Reshaping a nanobody against a YCII-related protein

The target, a YCII-related domain-containing protein from Actinomycetes: MATFAVTYTYSDATTAGRDEHRPRHVEFLKSVFEEGLLVKSGPFGPEEAPGALLIIKGENKVEVETLMNRDPFHQNNLIDQREIRQWNIFFGADQN

The starting nanobody, numbered sequentially like the target: EVQLQASGGGLVQAGGSLRLSCAASGSNSYILNAAWYRQSPGKERELVAKSVGKKTDYADSVKGRFTISNDAAKNTVDLQMNSLKPEDTAVYYCNALVLVYVGDYGTRRNVWGQGTQVTVSS

Here is the predicted structure of the unmutated complex.
């Protein structure tokens, strides 16, 4: 399996929608984590533009796209820009 | 400010059951990992049950009798205690890793609940 860096960029126009859907979003992420496919994730810090980073395992980009399309934030058009890029770990590869 | 509220304690006869519940306060707080501990008089606080993802661990003394469960919809972590024995008498505490959001920004907090007394009579 390869590792993918998934980044979300949020618009302020959809903050209320994300507040409404966050319980199901967290539930989705928990399920992906329990499947062993979510390595790490979290929102960016308060000095950054709002968004998130998720480190996801998958066989290829299409598989990761299909998985991440299940995110309620995606399903409800609450993400301004989503980028999915294969990420080759140089340091820290032996750590989970 | 996030708080955990533990409830469900009480007095019960040996062989009986109780269900403890631990709830996170606040509309933007989410329990990720949780544990139940207990403390009997004169003893140190001990781990009873722990839930991290799908993994659960139990103290040997409660295996097969206690079940920890996470309810994402209610934002609670419960401890079902069956076949209670007098030696289960203790103050029970929940501890959880909680995500707390303010808008699109979040933080992680490790939080303890207030204790709830469980007393099992002979």
């Amino acid at each position: 399996m390869a590792t993918f860096a998934v980044t979300y960029t949020y618009s302020d126009a959809t903050t209320a929608g994300r507040d409404e859907h966050r319980p199901r979003h967290v539930e989705f992420l928990k399920s992906v984590f329990e499947e062993g496919l979510l390595v790490k994730s979290g929102p960016f810090g308060p000095e950054e533009a709002p968004g998130a980073l998720l480190i996801i395992k998958g066989e290829n980009k299409v598989e990761v796209e299909t998985l991440m399309n299940r995110d309620p934030f995606h399903q409800n058009n609450l993400i301004d820009q989503r980028e999915i890029r294969q990420w080759n770990i140089f340091f820290g590869a032996d750590q989970n | 400010e996030v708080q955990l509220q533990a409830s469900g304690g009480g007095l019960v006869q040996a062989g009986g059951s109780l269900r403890l519940s631990c709830a996170a306060s606040g509309s933007n707080s989410y329990i990720l990992n949780a544990a139940w501990y207990r403390q009997s008089p004169g003893k140190e606080r001990e781990l009873v049950a722990k839930s991290v993802g799908k993994k659960t661990d139990y103290a040997d003394s409660v295996k097969g009798r206690f079940t920890i469960s996470n309810d994402a919809a209610k934002n609670t972590v419960d401890l079902q205690m069956n076949s209670l024995k007098p030696e289960d008498t203790a103050v029970y505490y929940c501890n959880a890793l909680v995500l707390v959001y303010v808008g699109d920004y979040g933080t992680r907090r490790n939080v303890w609940g207030q204790g709830t007394q469980v007393t099992v009579s002979s």

The site combined a helical face of the target, running from Thr15 past Glu34, with a loop around Pro46 and Pro50. The binder's CDR3 reached both, while CDR1 and CDR2 lay along the helical face. Every structure and binding outcome here came from computation rather than measurement. Each mutant was built on the baseline, the best design so far, and compared with it.

Mutant 1. We begin with threonine in place of the binder's Tyr105, which had rested on the target's Gly45, Pro46 and Pro50 and hydrogen-bonded to the Glu48 backbone. This variant was predicted to bind worse. No reliable complex emerged, perhaps because threonine could neither cover the prolines nor reach that backbone.

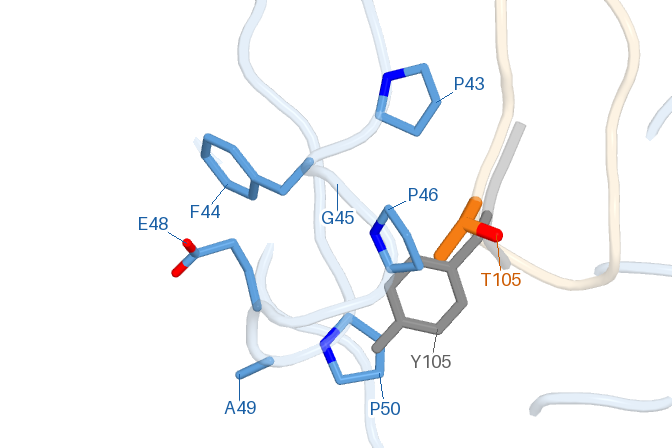
Threonine (new, orange) in place of Tyr105 (old, gray), with target residues including Pro46, Glu48 and Pro50 in blue. Here and below, any dashes link polar atoms that lie close in one sampled model; a bond that most other predictions lack is treated as absent in the text.

Mutant 2. Next came asparagine in place of Lys54 in CDR2, which had leaned on the target's Glu34. The modelled hold was neither tighter nor looser. Asparagine kept the contact, suggesting that a positive charge mattered little there.

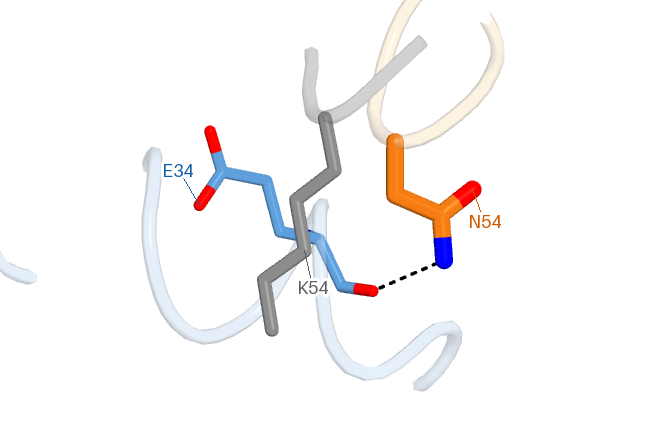
Asparagine in place of Lys54, beside the target's Glu34.

Mutant 3. Here the binder had alanine in place of Leu32, glycine in place of Ala34 and arginine in place of Lys54. Leu32 had grazed the target's Lys30, Ala34 had no lasting contact, and Lys54 lay against the target's Glu34. With these swaps, computed binding appeared enhanced, and this became the baseline.

Arg54 touched the target's Glu34 and Gly36 and hydrogen-bonded to the Glu35 backbone. Neither small residue made steady contact, but the binder's Val52 now met the target's Phe33, and framework Ala72 met Glu27. The binder may have settled closer, though no single swap could be credited.

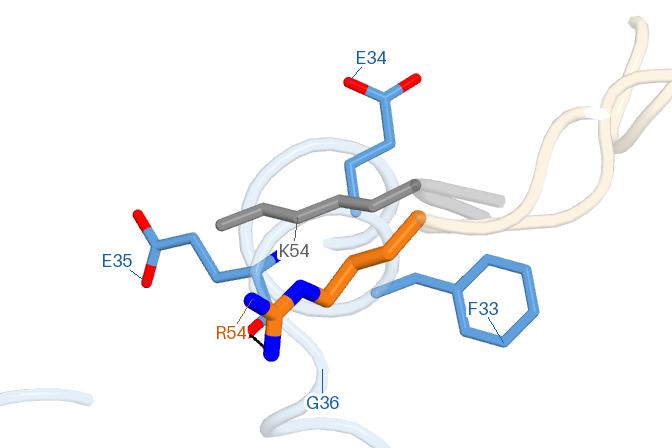
Arginine in place of Lys54 near target residues Phe33 to Gly36, with the old binder laid onto the new pose.

Mutant 4. This one had tyrosine in place of Val52, aspartate in place of Tyr101 and methionine in place of Tyr105. The old residues had touched the target's Phe33, Arg22 and proline-bearing loop, respectively. One would have expected far weaker binding, and the model found no convincing pose. Losing two CDR3 rings was a plausible cause, although Tyr52's part remained unknown.

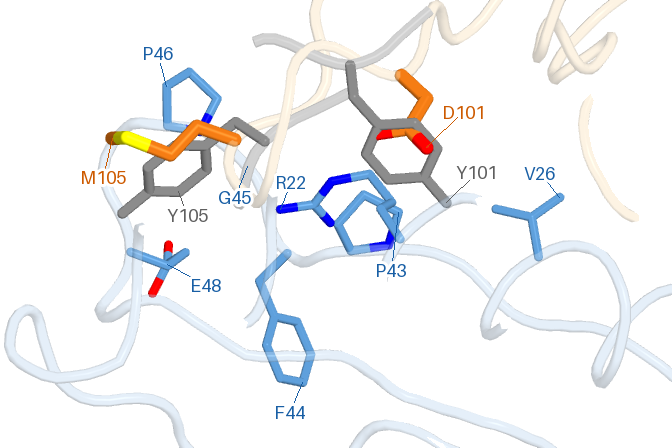
Methionine in place of Tyr105 and aspartate in place of Tyr101, near the target's Arg22, Val26 and Pro46.

Mutant 5. Lysine went in place of the binder's Gly53, which had brushed the target's Phe33 and Glu34. The predicted interface became neither stronger nor weaker, so glycine stayed. Lys53 only skimmed Phe33, and the binder's Arg54 took over from Val52 against that ring. Framework Asn70 lost a hydrogen bond to the target's Lys30. Gains and losses may have cancelled.

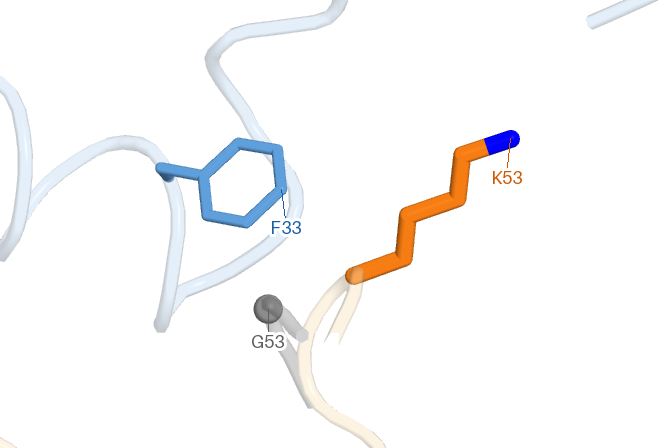
Lysine in place of Gly53 by the target's Phe33, with the old binder laid onto the new pose.

Mutant 6. Lysine returned in place of Arg54, which had engaged the target's Glu34, Gly36 and Glu35 backbone. The variant was predicted to bind about equally, and arginine was retained. Lysine held only the Gly36 contact, so arginine's hydrogen bond seemed dispensable, and arginine alone probably did not explain the earlier gain.

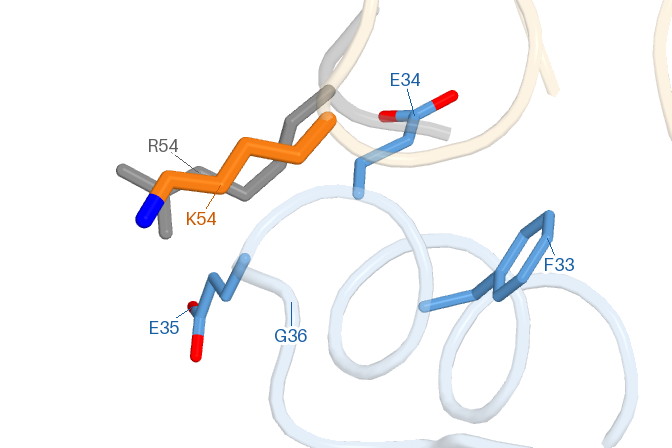
Lysine in place of Arg54, near target residues Phe33 to Gly36.

Mutant 7. The binder now took aspartate in place of Tyr30, tyrosine in place of Ala32 and methionine in place of Val52. Tyr30 had covered the target's Arg22, Pro23 and Val26, Ala32 had no regular partner, and Val52 touched Phe33. The computed hold was far looser, and no dependable pose was found. A charge may have suited the Pro23 and Val26 patch poorly, or the new tyrosine may have crowded the helix.

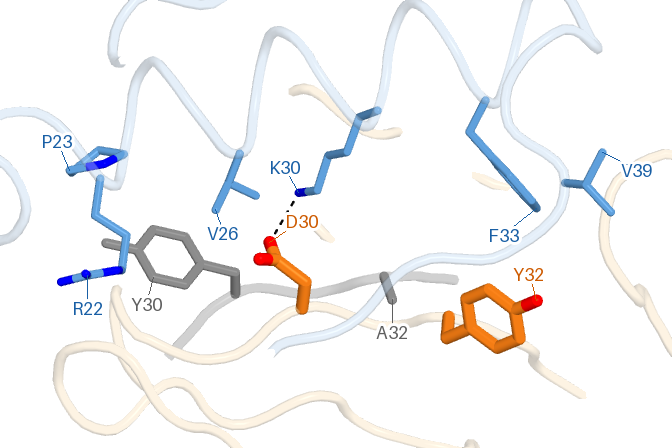
Aspartate in place of Tyr30 and tyrosine in place of Ala32, near the target's Pro23, Val26 and Lys30.

Mutant 8. In CDR3, alanine went in place of Tyr101 and valine in place of Asp104. Tyr101 had lain against the target's Arg22. Asp104 had formed salt bridges with Arg18 and Arg22, hydrogen-bonded to Thr15 and touched Tyr10 and Pro50. Predicted binding appeared greatly diminished, with no credible complex. Together the swaps probably left the arginines without their countercharge and Arg22 without its ring.

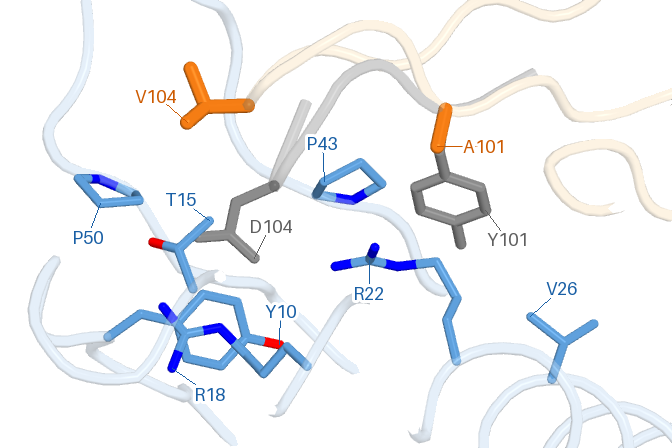
Valine in place of Asp104 and alanine in place of Tyr101, laid onto the earlier pose by the target's Arg18 and Arg22.

Mutant 9. Aspartate went in place of Asn110, a CDR3 residue with no consistent target contact. One would have expected this mutant to bind about as tightly as the baseline, which stood. Asp110 also stayed clear of the target, which likely explained the indifference, although the binder's Asn70 again lost its bond to the target's Lys30.

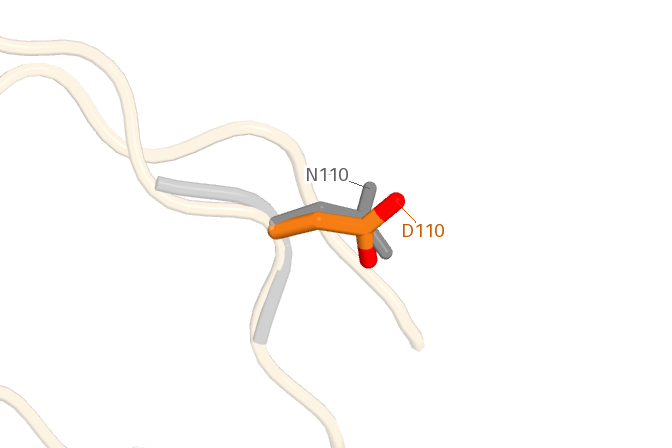
Aspartate in place of Asn110, with no target residue near enough to draw.

Mutant 10. This combined glutamate in place of Ile31 with glutamine in place of Arg54. Ile31 had hydrogen-bonded through its backbone to the target's Lys30, while Arg54 touched Glu34 through Gly36. The modelled interface became far weaker, and the pose was uncertain. Since the binder's position 54 had tolerated other polar residues, suspicion fell on Glu31, which might have unsettled CDR1, but neither swap was tested alone.

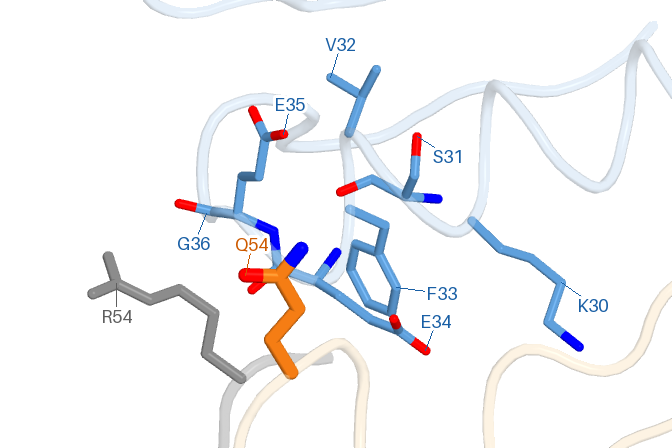
Glutamine in place of Arg54, laid onto the earlier pose by target residues Lys30 to Gly36.

Mutant 11. Then came histidine in place of the binder's Asn33, which had no steady contact, and asparagine in place of Arg54, which lay along the target's Glu34 to Gly36. This variant was predicted to bind better and became the baseline.

His33 lightly touched the target's Phe33, and Asn54 sat against Glu35 and Gly36. The binder's Asn70 gained a hydrogen bond to Glu34, while its Tyr30 left Arg22. A shift in seating may have helped, but the swaps' contributions could not be separated.

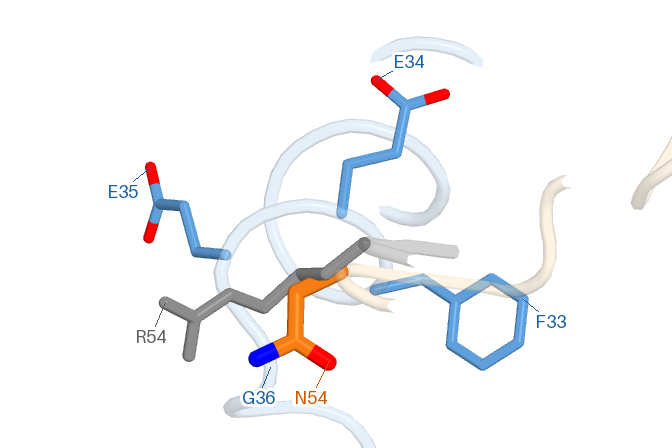
Asparagine in place of Arg54, near target residues Phe33 to Gly36.

Mutant 12. Glutamine went in place of Asn54, the neighbor of the target's Glu35 and Gly36, and isoleucine in place of Asp104, the partner of Arg18 and Arg22. The predicted hold was far looser, with no trustworthy pose. Isoleucine could form no salt bridge, which offered a likely reason, though glutamine may have contributed.

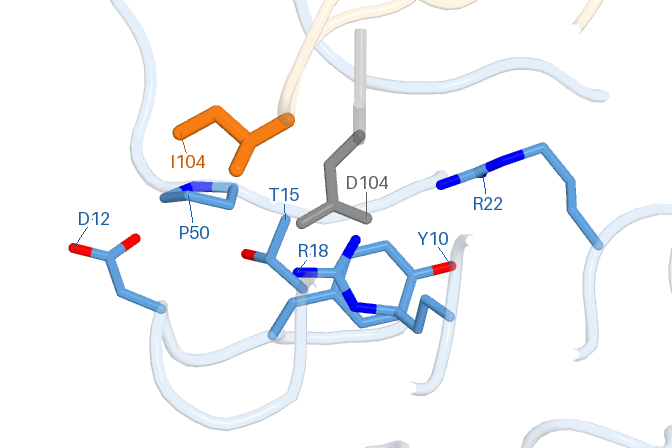
Isoleucine in place of Asp104, near the target's Tyr10, Arg18, Arg22 and Pro50.

Mutant 13. This had methionine in place of Tyr30, tryptophan in place of Tyr101 and isoleucine in place of Asp104. Tyr30 had touched the target's Pro23 and Val26, Tyr101 its Arg22 and Val26, and Asp104 both arginines. Computed binding appeared sharply diminished, and no pose was convincing. Hydrophobic bulk apparently could not replace the charge pairing, although either tyrosine swap might also have hurt.

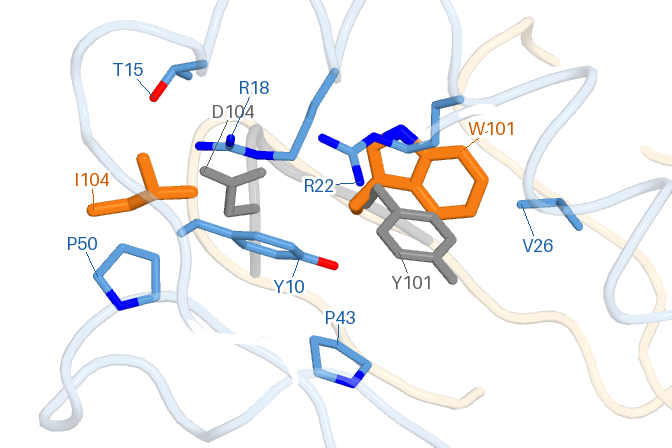
Isoleucine in place of Asp104 and tryptophan in place of Tyr101, laid onto the earlier pose by the target's Arg18, Arg22 and Val26.

Mutant 14. Here isoleucine stood in place of Ala32, aspartate in place of Asn54 and proline in place of Asp104. Ala32 had grazed the target's Lys30 and Phe33, Asn54 touched Glu35 and Gly36, and Asp104 bridged the arginines. One would have expected much weaker binding.

Pro104 kept only Pro50, Asp54 moved onto Phe33, and Ile32 made no lasting contact. The binder's Leu99 and Tyr101 reached the target's Pro43 and its Tyr30 regained Arg22, but Ile31, Val52 and Asn70 lost their partners. The new packing seemingly could not repay the lost polar bonds.

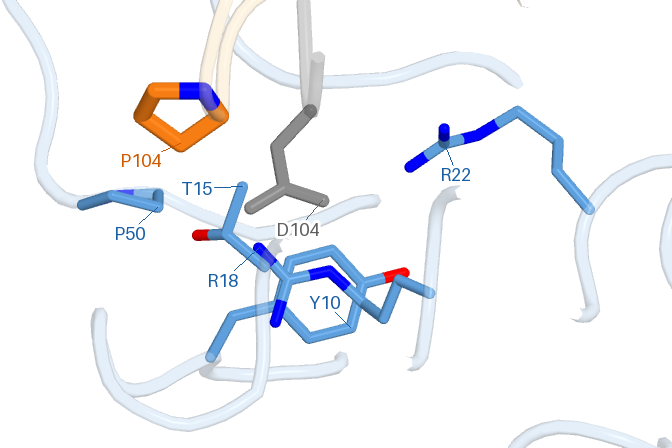
Proline in place of Asp104, near the target's Arg18, Arg22 and Pro50.

Mutant 15. Phenylalanine went in place of the binder's Val52, which had rested on the target's Phe33. The predicted interface became stronger, making this the baseline. Phe52 kept the contact, and the binder's His33 now pressed on Phe33 too. The larger ring probably completed a snug aromatic cluster.

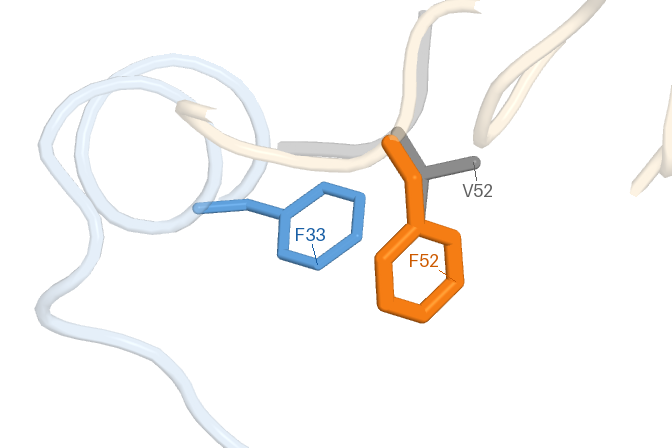
Phenylalanine in place of Val52, beside the target's Phe33.

Mutant 16. Glutamate went in place of Arg109, a CDR3 residue with no regular target contact. The variant was predicted to bind about equally, and arginine stayed. Glu109 also found no partner, so the charge reversal was presumably too remote to matter.

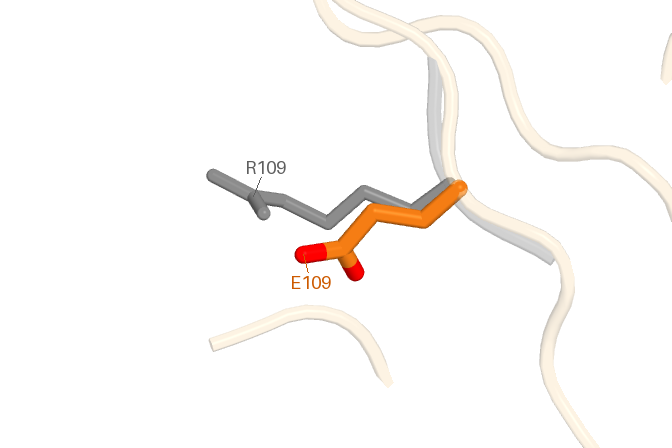
Glutamate in place of Arg109, with no target residue near enough to draw.

The best design was mutant 15, which had a confidently modelled interface and was predicted to bind far better than the start. It carried Ala32, His33, Gly34, Phe52 and Asn54.

Its sequence: EVQLQASGGGLVQAGGSLRLSCAASGSNSYIAHGAWYRQSPGKERELVAKSFGNKTDYADSVKGRFTISNDAAKNTVDLQMNSLKPEDTAVYYCNALVLVYVGDYGTRRNVWGQGTQVTVSS

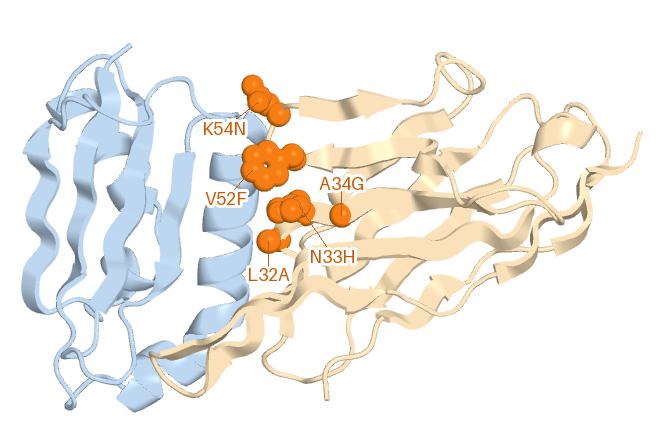
The final complex, with the target pale blue, the binder pale orange and side chains differing from the start as orange spheres.

So what did this target want? The predictions favored a binder with aspartate at 104 against the target's Arg18 and Arg22, tyrosine at 105 over the proline-bearing loop, and phenylalanine at 52, beside histidine at 33, against the target's Phe33. They also favored keeping the binder's Tyr30 and Tyr101 on the helix around Val26. Backbone bonds from its Ile31 and Gly103, with framework contacts from Asn70 and Ala72, completed the interface.

Binder position 54 accepted lysine, arginine or asparagine, while swaps at 53, 109 and 110 mattered little. The predictions argued against shrinking Tyr105, and against nonpolar residues at 104, acidic ones at 30, 31 or 101, and added bulk at 32. Of those warnings, only the one about Tyr105 rested on a swap made alone.